Engineer: The target is tRNA pseudouridine synthase A: MRAFRIAYDGTGFRGFQRQPHGETVENALFEALSSLGVAFEDGRPPGYAAAGRTDAGVSARAQTVAFEAPAWLLPRALNGELPASVRAWAAADVGDAFHATHDATARAYRYFLYAPEPSADTTRARAACARLSGSHDFHNFTPDDRGTERTLSMRLRRQGPFLVVDCRAGGFARQLVRRLVAAVAAVARGERPLSFLGRALDDDPLSGADGIAAAPPEPLLLADVVYPGVEFTVDDRAAESARTVFATRRRQRLADARVAGALSPPE

The starting nanobody, numbered sequentially, is: QVQLQESGGGLVQPGGSLRLSCAASGSISGILVQGWYRQPPGKQREWVATINIEGNIKYADSVKGRFAISRDNAKNTVYLQMNDLKPEDTAVYYCNALVEDERSWGQGTQVTVSS

Folding the sequences together gives this model.
Amino acid sequence: MRAFRIAYDGTGFRGFQRQPHGETVENALFEALSSLGVAFEDGRPPGYAAAGRTDAGVSARAQTVAFEAPAWLLPRALNGELPASVRAWAAADVGDAFHATHDATARAYRYFLYAPEPSADTTRARAACARLSGSHDFHNFTPDDRGTERTLSMRLRRQGPFLVVDCRAGGFARQLVRRLVAAVAAVARGERPLSFLGRALDDDPLSGADGIAAAPPEPLLLADVVYPGVEFTVDDRAAESARTVFATRRRQRLADARVAGALSPPE
Amino acid sequence: QVQLQESGGGLVQPGGSLRLSCAASGSISGILVQGWYRQPPGKQREWVATINIEGNIKYADSVKGRFAISRDNAKNTVYLQMNDLKPEDTAVYYCNALVEDERSWGQGTQVTVSS
């Protein structure tokens, strides 16, 4: 059994989880494993599990998958068959009972929220994060109707026009991080008072105009998944490939932002 | 530094057969995976079949039961036996080899299935 760290730019994918007709990260992974000649049982690599699902458009730095991998299958060999937008970069030998979903003790997300001052108040955003942190029933922050109690921490820092929001928990309900960020943004922008979060964390369902929609998925990143006692070894060649691919994408998107700004008519 | 040379392409009628060959030379001791891809007219290159260093074989669903990949280690040659050929099998067929994270490709051989 071996676990792999996978980074991906999720903007071109319809999410992580494999679908019969979908362009998903897991579809790309399984196609790569097939072209590498990895044996499948019941349509998947033997013992396969993933740390979690990411929504359409959501990226990851440290998505983790584990399966019974042949000894020659290093992260660099995976990259030889993966599309450029998906990069393996580290691996760990794990016991036969290891489960990438259930053995994770924490998942850490980061959201790059465009929230420039003065239209967004950093002090209000910090207060919102403090109010949402801790143990709550997050039933108003997810389409899930069961298993909505979580203990989580939210922190933020300002980085130019962005509030960088970090959210950590043992696990997350569907869209939970994106809806938490939406609530933080609404409070920061003065669209909702801080007291709204008390109502959102209350037993009563929000309805109508008070409902909390998910923030856009593209600024969201699965930054880390924590496995105590597992030591991931970085494959230097695979990690360099990942750095090269994502540096190129960064440069392209910086240029795209400049063009988008220039398209505005002169005032 | 692996060099690959394909042979065996050609024109065949529907239902017919062809056998493609891919001879590998150069630094072949590091090869992890060998296989076949194809590029149909106006389409992207797609995976067809693989044989890896352990001798494990896999096929794309579109060719299962009709195509057979094999390897002769003494000749450093991989074969693709293509049976029951259909017009949709028309493509340029490429062999490849993976060493670490780098793929080497042959020049390609044309397969045309036409009545």

Analyst: All structures and binding effects here are computed predictions, not measurements.

Engineer: The binder's N56, in CDR2, only grazes target G37. Does N56G raise, lower or preserve binding?

Analyst: It raises predicted binding, and this variant becomes the working design. Glycine still just brushes G37. Elsewhere, binder L98 and E100 gain packing against target G80 and R237 respectively, while binder K58 loses a hydrogen bond to the target's V38 backbone. Glycine's flexibility may let the loop settle differently.

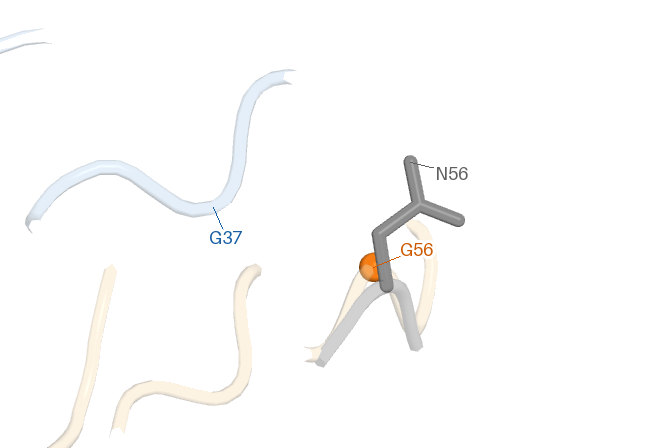
N56G beside target G37, with the old side chain gray, the new residue orange and the target blue. Here and below, any dashes link polar atoms that lie close in one sampled model; the text goes by what most predictions agree on, which may be fewer bonds.

Engineer: Binder N52, in CDR2, hydrogen-bonds to the backbone of target L36 and G37 and rests against W72. Would swapping in N52L be an upgrade?

Analyst: No, a large predicted downgrade, with no reliable bound structure. Leucine's side chain cannot make those hydrogen bonds, which probably anchor the loop.

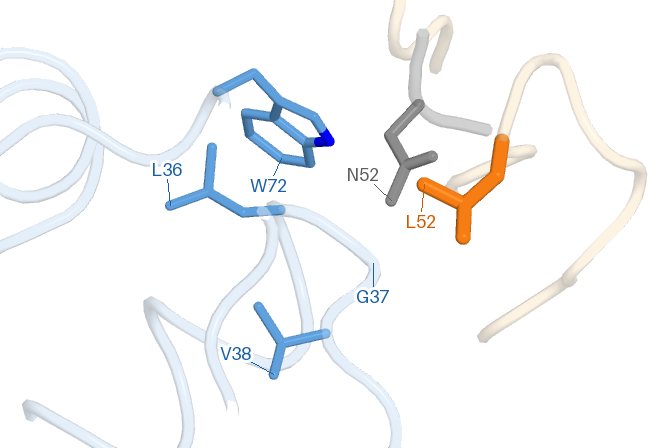
N52L with target L36, G37, V38 and W72.

Engineer: In CDR3, binder R103 forms a salt bridge with target E81 and a hydrogen bond to the G80 backbone. Is R103Q an upgrade or a downgrade?

Analyst: A steep downgrade in modelled binding. The nanobody cannot be placed with confidence. Glutamine is polar but neutral, which suggests that positive charge opposite E81 matters.

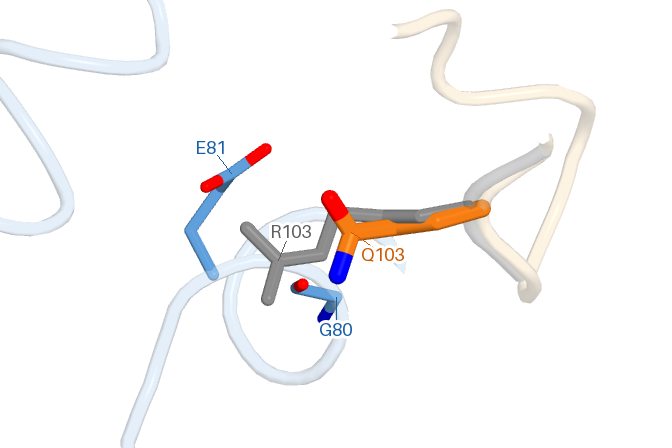
R103Q, laid onto the earlier design's pose, with target G80 and E81.

Engineer: Binder K58, in CDR2, lies against target S34 and G37. Does K58N raise, lower or preserve binding?

Analyst: It is predicted to raise it, so K58N joins N56G in the working design. Asparagine keeps that packing and adds hydrogen bonds to the backbone of target S34 and V38, though binder L98 loses its packing with target G80. The short amide seems well placed to meet this backbone.

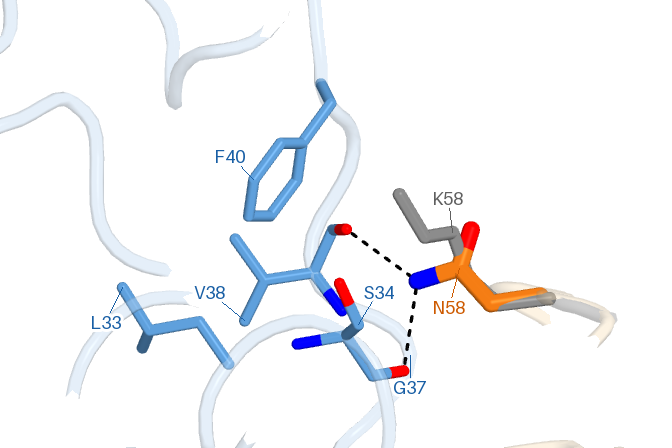
K58N with target L33, S34, G37, V38 and F40.

Engineer: Binder E102, in CDR3, makes a salt bridge with target R237. Suppose someone swaps in E102W. Is that an upgrade?

Analyst: No, a computed downgrade. Tryptophan hardly reaches R237, and binder D101 stops packing against it, although binder R103 gains packing with target E81. Either the lost charge or the ring's bulk could be responsible.

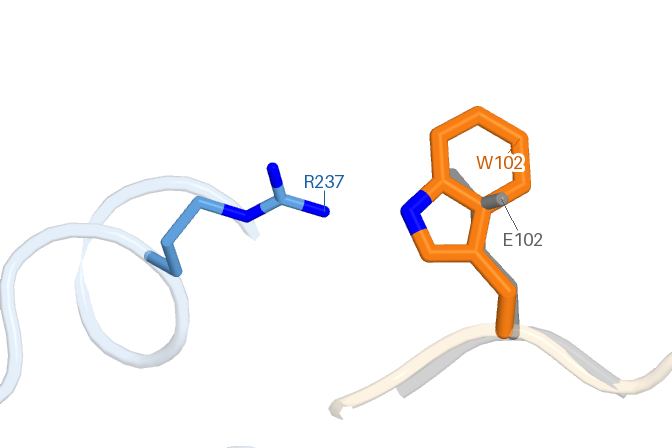
E102W beside target R237.

Engineer: Binder V33, in CDR1, nestles against target L36 and W72. For binding, is V33Y an upgrade or a downgrade?

Analyst: A major downgrade is predicted, and no trustworthy complex emerges. Tyrosine is probably too large for the space valine fills.

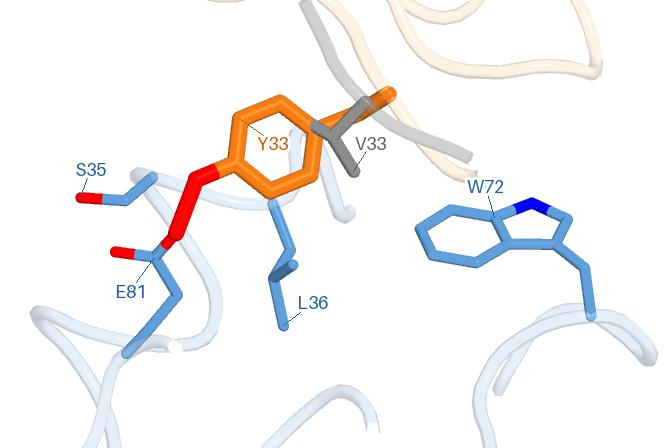
V33Y with target S35, L36, W72 and E81.

Engineer: Binder N58 now bonds to the backbone of target S34 and V38 and sits against S34 and G37. Does N58L raise, lower or preserve binding?

Analyst: It lowers predicted binding sharply, leaving the bound arrangement uncertain. Leucine is similar in size but nonpolar. Since the earlier lysine is tolerated, this position seems to need a side chain able to donate hydrogen bonds.

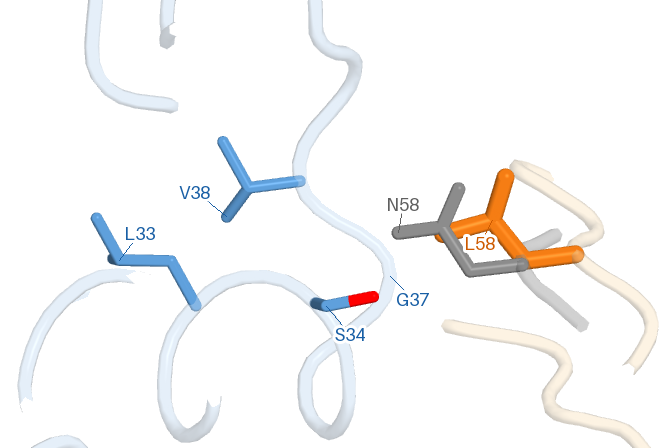
N58L with target L33, S34, G37 and V38.

Engineer: Binder R103 still pairs with target E81 and bonds to the G80 backbone. Would R103K be an upgrade?

Analyst: Yes, a predicted upgrade, and the working design becomes N56G/K58N/R103K. Lysine gives up the backbone bond but keeps the salt bridge and packs against E81. Taken with the glutamine variant, this points to charge as the essential feature, with lysine perhaps fitting more neatly.

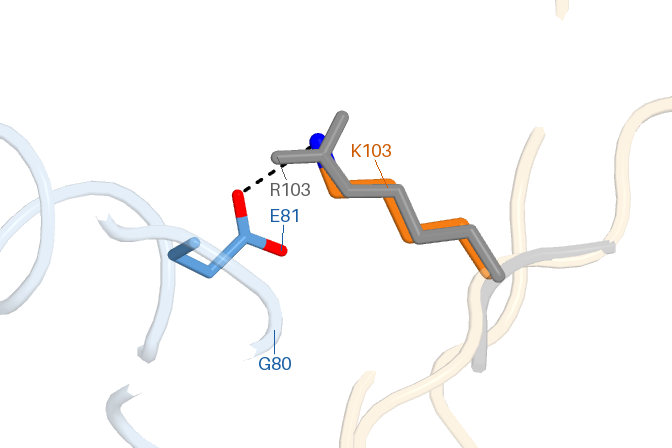
R103K with target G80 and E81.

Engineer: Binder D101, in CDR3, touches target R76 and R237 and forms a salt bridge with the latter. Is D101L an upgrade or a downgrade?

Analyst: A large downgrade in computed binding. Leucine touches both arginines but cannot pair with their charge. Neighboring binder residues suffer too: E100 loses packing with R237, E102 its salt bridge, and K103 its packing with target E81. Aspartate may hold this whole stretch in position.

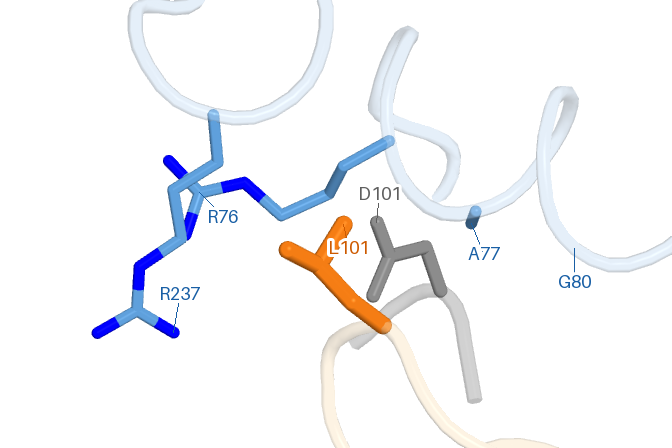
D101L with target R76, A77, G80 and R237.

Engineer: Binder E54, in CDR2, leans on target W72. Does E54D raise, lower or preserve binding?

Analyst: It preserves predicted binding, and the working design keeps E54. The shorter aspartate trades the packing for a hydrogen bond to W72, apparently an even exchange.

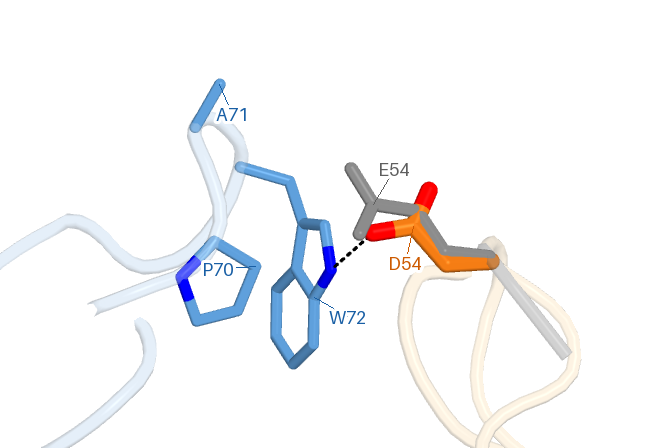
E54D with target P70, A71 and W72.

Engineer: Suppose E102K reverses the binder's charge in its salt bridge with target R237. Is that an upgrade?

Analyst: No, more of a wash in the predictions, so E102 stays. Lysine puts a positive charge near R237 at no evident cost, which the contacts don't explain. The bridge looks dispensable, making bulk the likelier trouble with tryptophan.

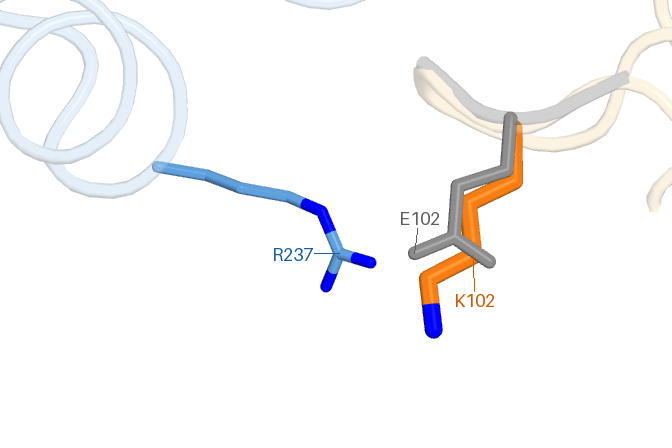
E102K beside target R237.

Engineer: Binder E100, in CDR3, lies against target R76 and R237, with a salt bridge to R76. Is E100D an upgrade or a downgrade?

Analyst: Neither; it is modelled as a sideways move, and E100 remains. Aspartate makes the same contacts, so either length of acid appears to reach.

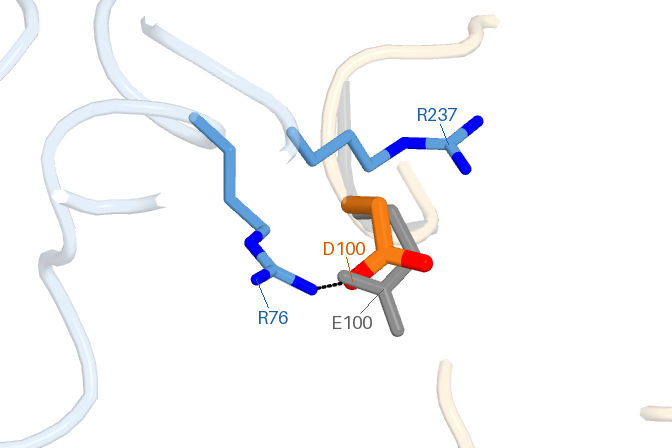
E100D with target R76 and R237.

Engineer: Back to binder N52, which bonds to the backbone of target L36 and G37 and touches W72. Does N52V raise, lower or preserve binding?

Analyst: It greatly lowers expected binding. Valine only packs against G37. Binder I53 and E54 lose their packing with W72, and T50 with L36. New contacts from binder L98 to target W72 and binder D101 to target R76 do not compensate. CDR2 seems to slip without its hydrogen bonds.

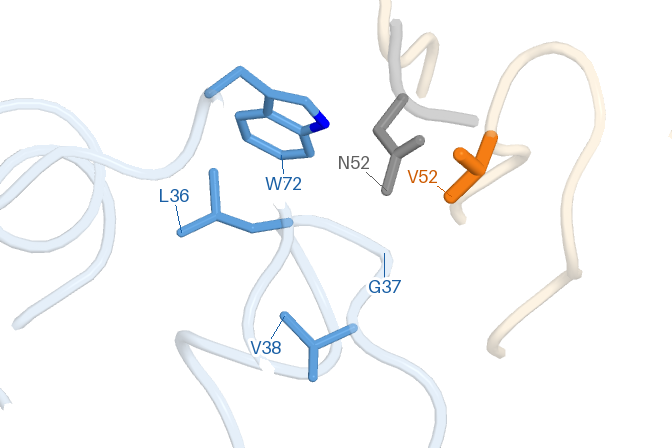
N52V with target L36, G37, V38 and W72.

Engineer: Binder N96, in CDR3, makes only glancing contact with target E81. Would the N96D mutation be an upgrade?

Analyst: No, predicted binding is about level, so it is not kept. Aspartate sits near the like-charged E81, while binder L98 regains packing with target G80. These may offset each other, or the position may be too peripheral to matter.

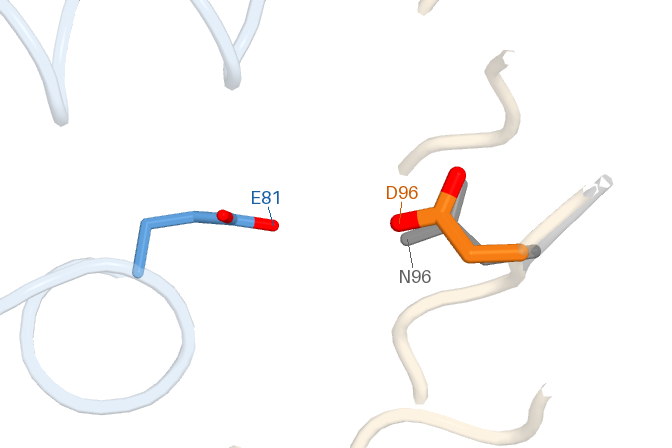
N96D beside target E81.

Engineer: N52Q lengthens the binder amide that meets target W72 and the backbone of L36 and G37. Is it an upgrade or a downgrade?

Analyst: A severe predicted downgrade, with no dependable docked structure. Keeping the amide is not enough: the extra carbon probably puts it out of register with the backbone.

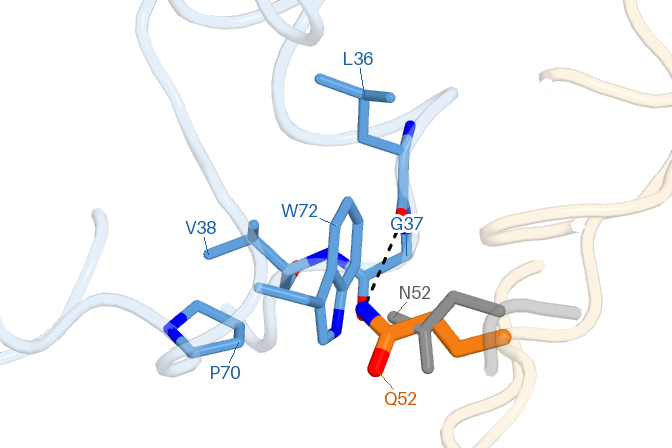
N52Q with target L36, G37, V38, P70 and W72.

Engineer: N58P replaces the binder asparagine that bonds to the backbone of target S34 and V38 and touches G37. Does it raise, lower or preserve binding?

Analyst: It lowers modelled binding by a wide margin. Proline retains only the G37 contact, and binder W47 and T50 lose packing with target S34 and L36 respectively. Proline cannot donate hydrogen bonds, and its rigid ring may also distort the strand.

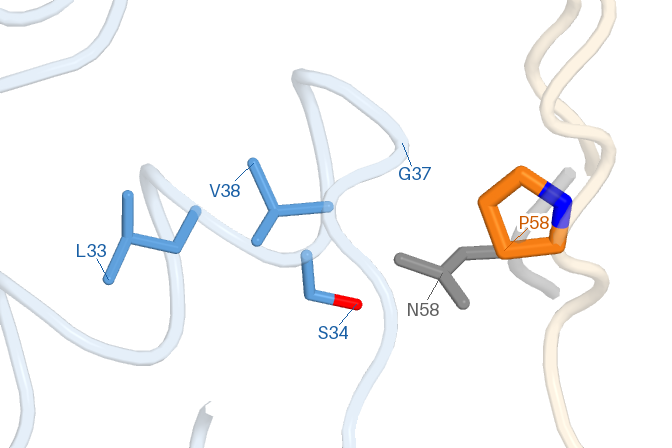
N58P with target L33, S34, G37 and V38.

Engineer: Binder V33 still sits against target L36 and W72. Suppose someone swaps in V33F. Is that an upgrade?

Analyst: No, a large computed downgrade. Phenylalanine keeps L36 but touches target E81 instead of W72. At target R237, binder E100 and D101 lose packing and E102 loses its salt bridge, though E100 gains one. As with tyrosine, the ring is probably too bulky.

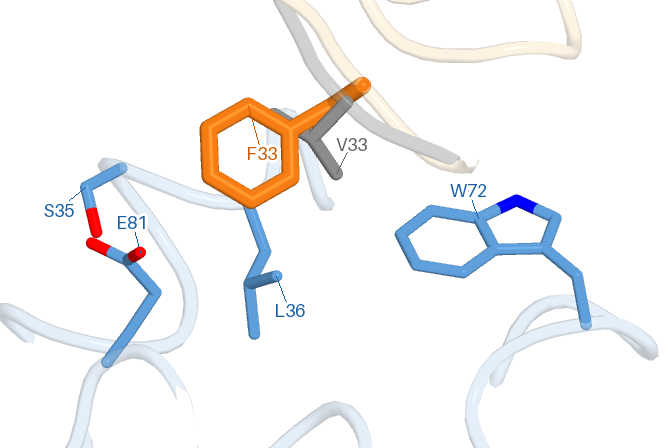
V33F with target S35, L36, W72 and E81.

Engineer: Which design comes out best overall?

Analyst: N56G/K58N/R103K, which has a confidently modelled interface and is predicted to bind far better than the start: QVQLQESGGGLVQPGGSLRLSCAASGSISGILVQGWYRQPPGKQREWVATINIEGGINYADSVKGRFAISRDNAKNTVYLQMNDLKPEDTAVYYCNALVEDEKSWGQGTQVTVSS

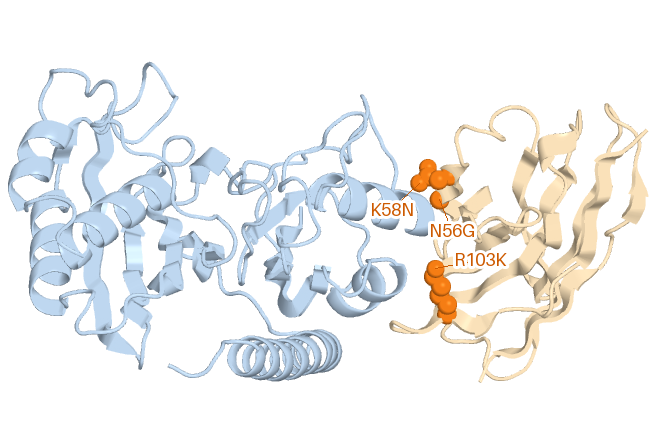
The final complex, with the target pale blue, the binder pale orange and side chains that differ from the start as orange spheres.

Engineer: What does this target want from a binder?

Analyst: The predictions favor short amides facing the target backbone from S34 to V38: asparagine at binder positions 52 and 58, with glycine nearby at 56. They favor compact valine at binder 33, against target L36 and W72. In CDR3 they favor aspartate at 101 for target R237 and a positive charge at 103, preferably lysine, for target E81.

Binder L32, Y37, W47, T50 and I53 also line the interface, but no variant tests them. Either acid serves at binder 54 and 100, while 96 tolerates aspartate and 102 lysine. The predictions argue against aromatic rings at 33, tryptophan at 102, leucine or proline at 58, a nonpolar or longer side chain at 52, and removing the charge at 101 or 103.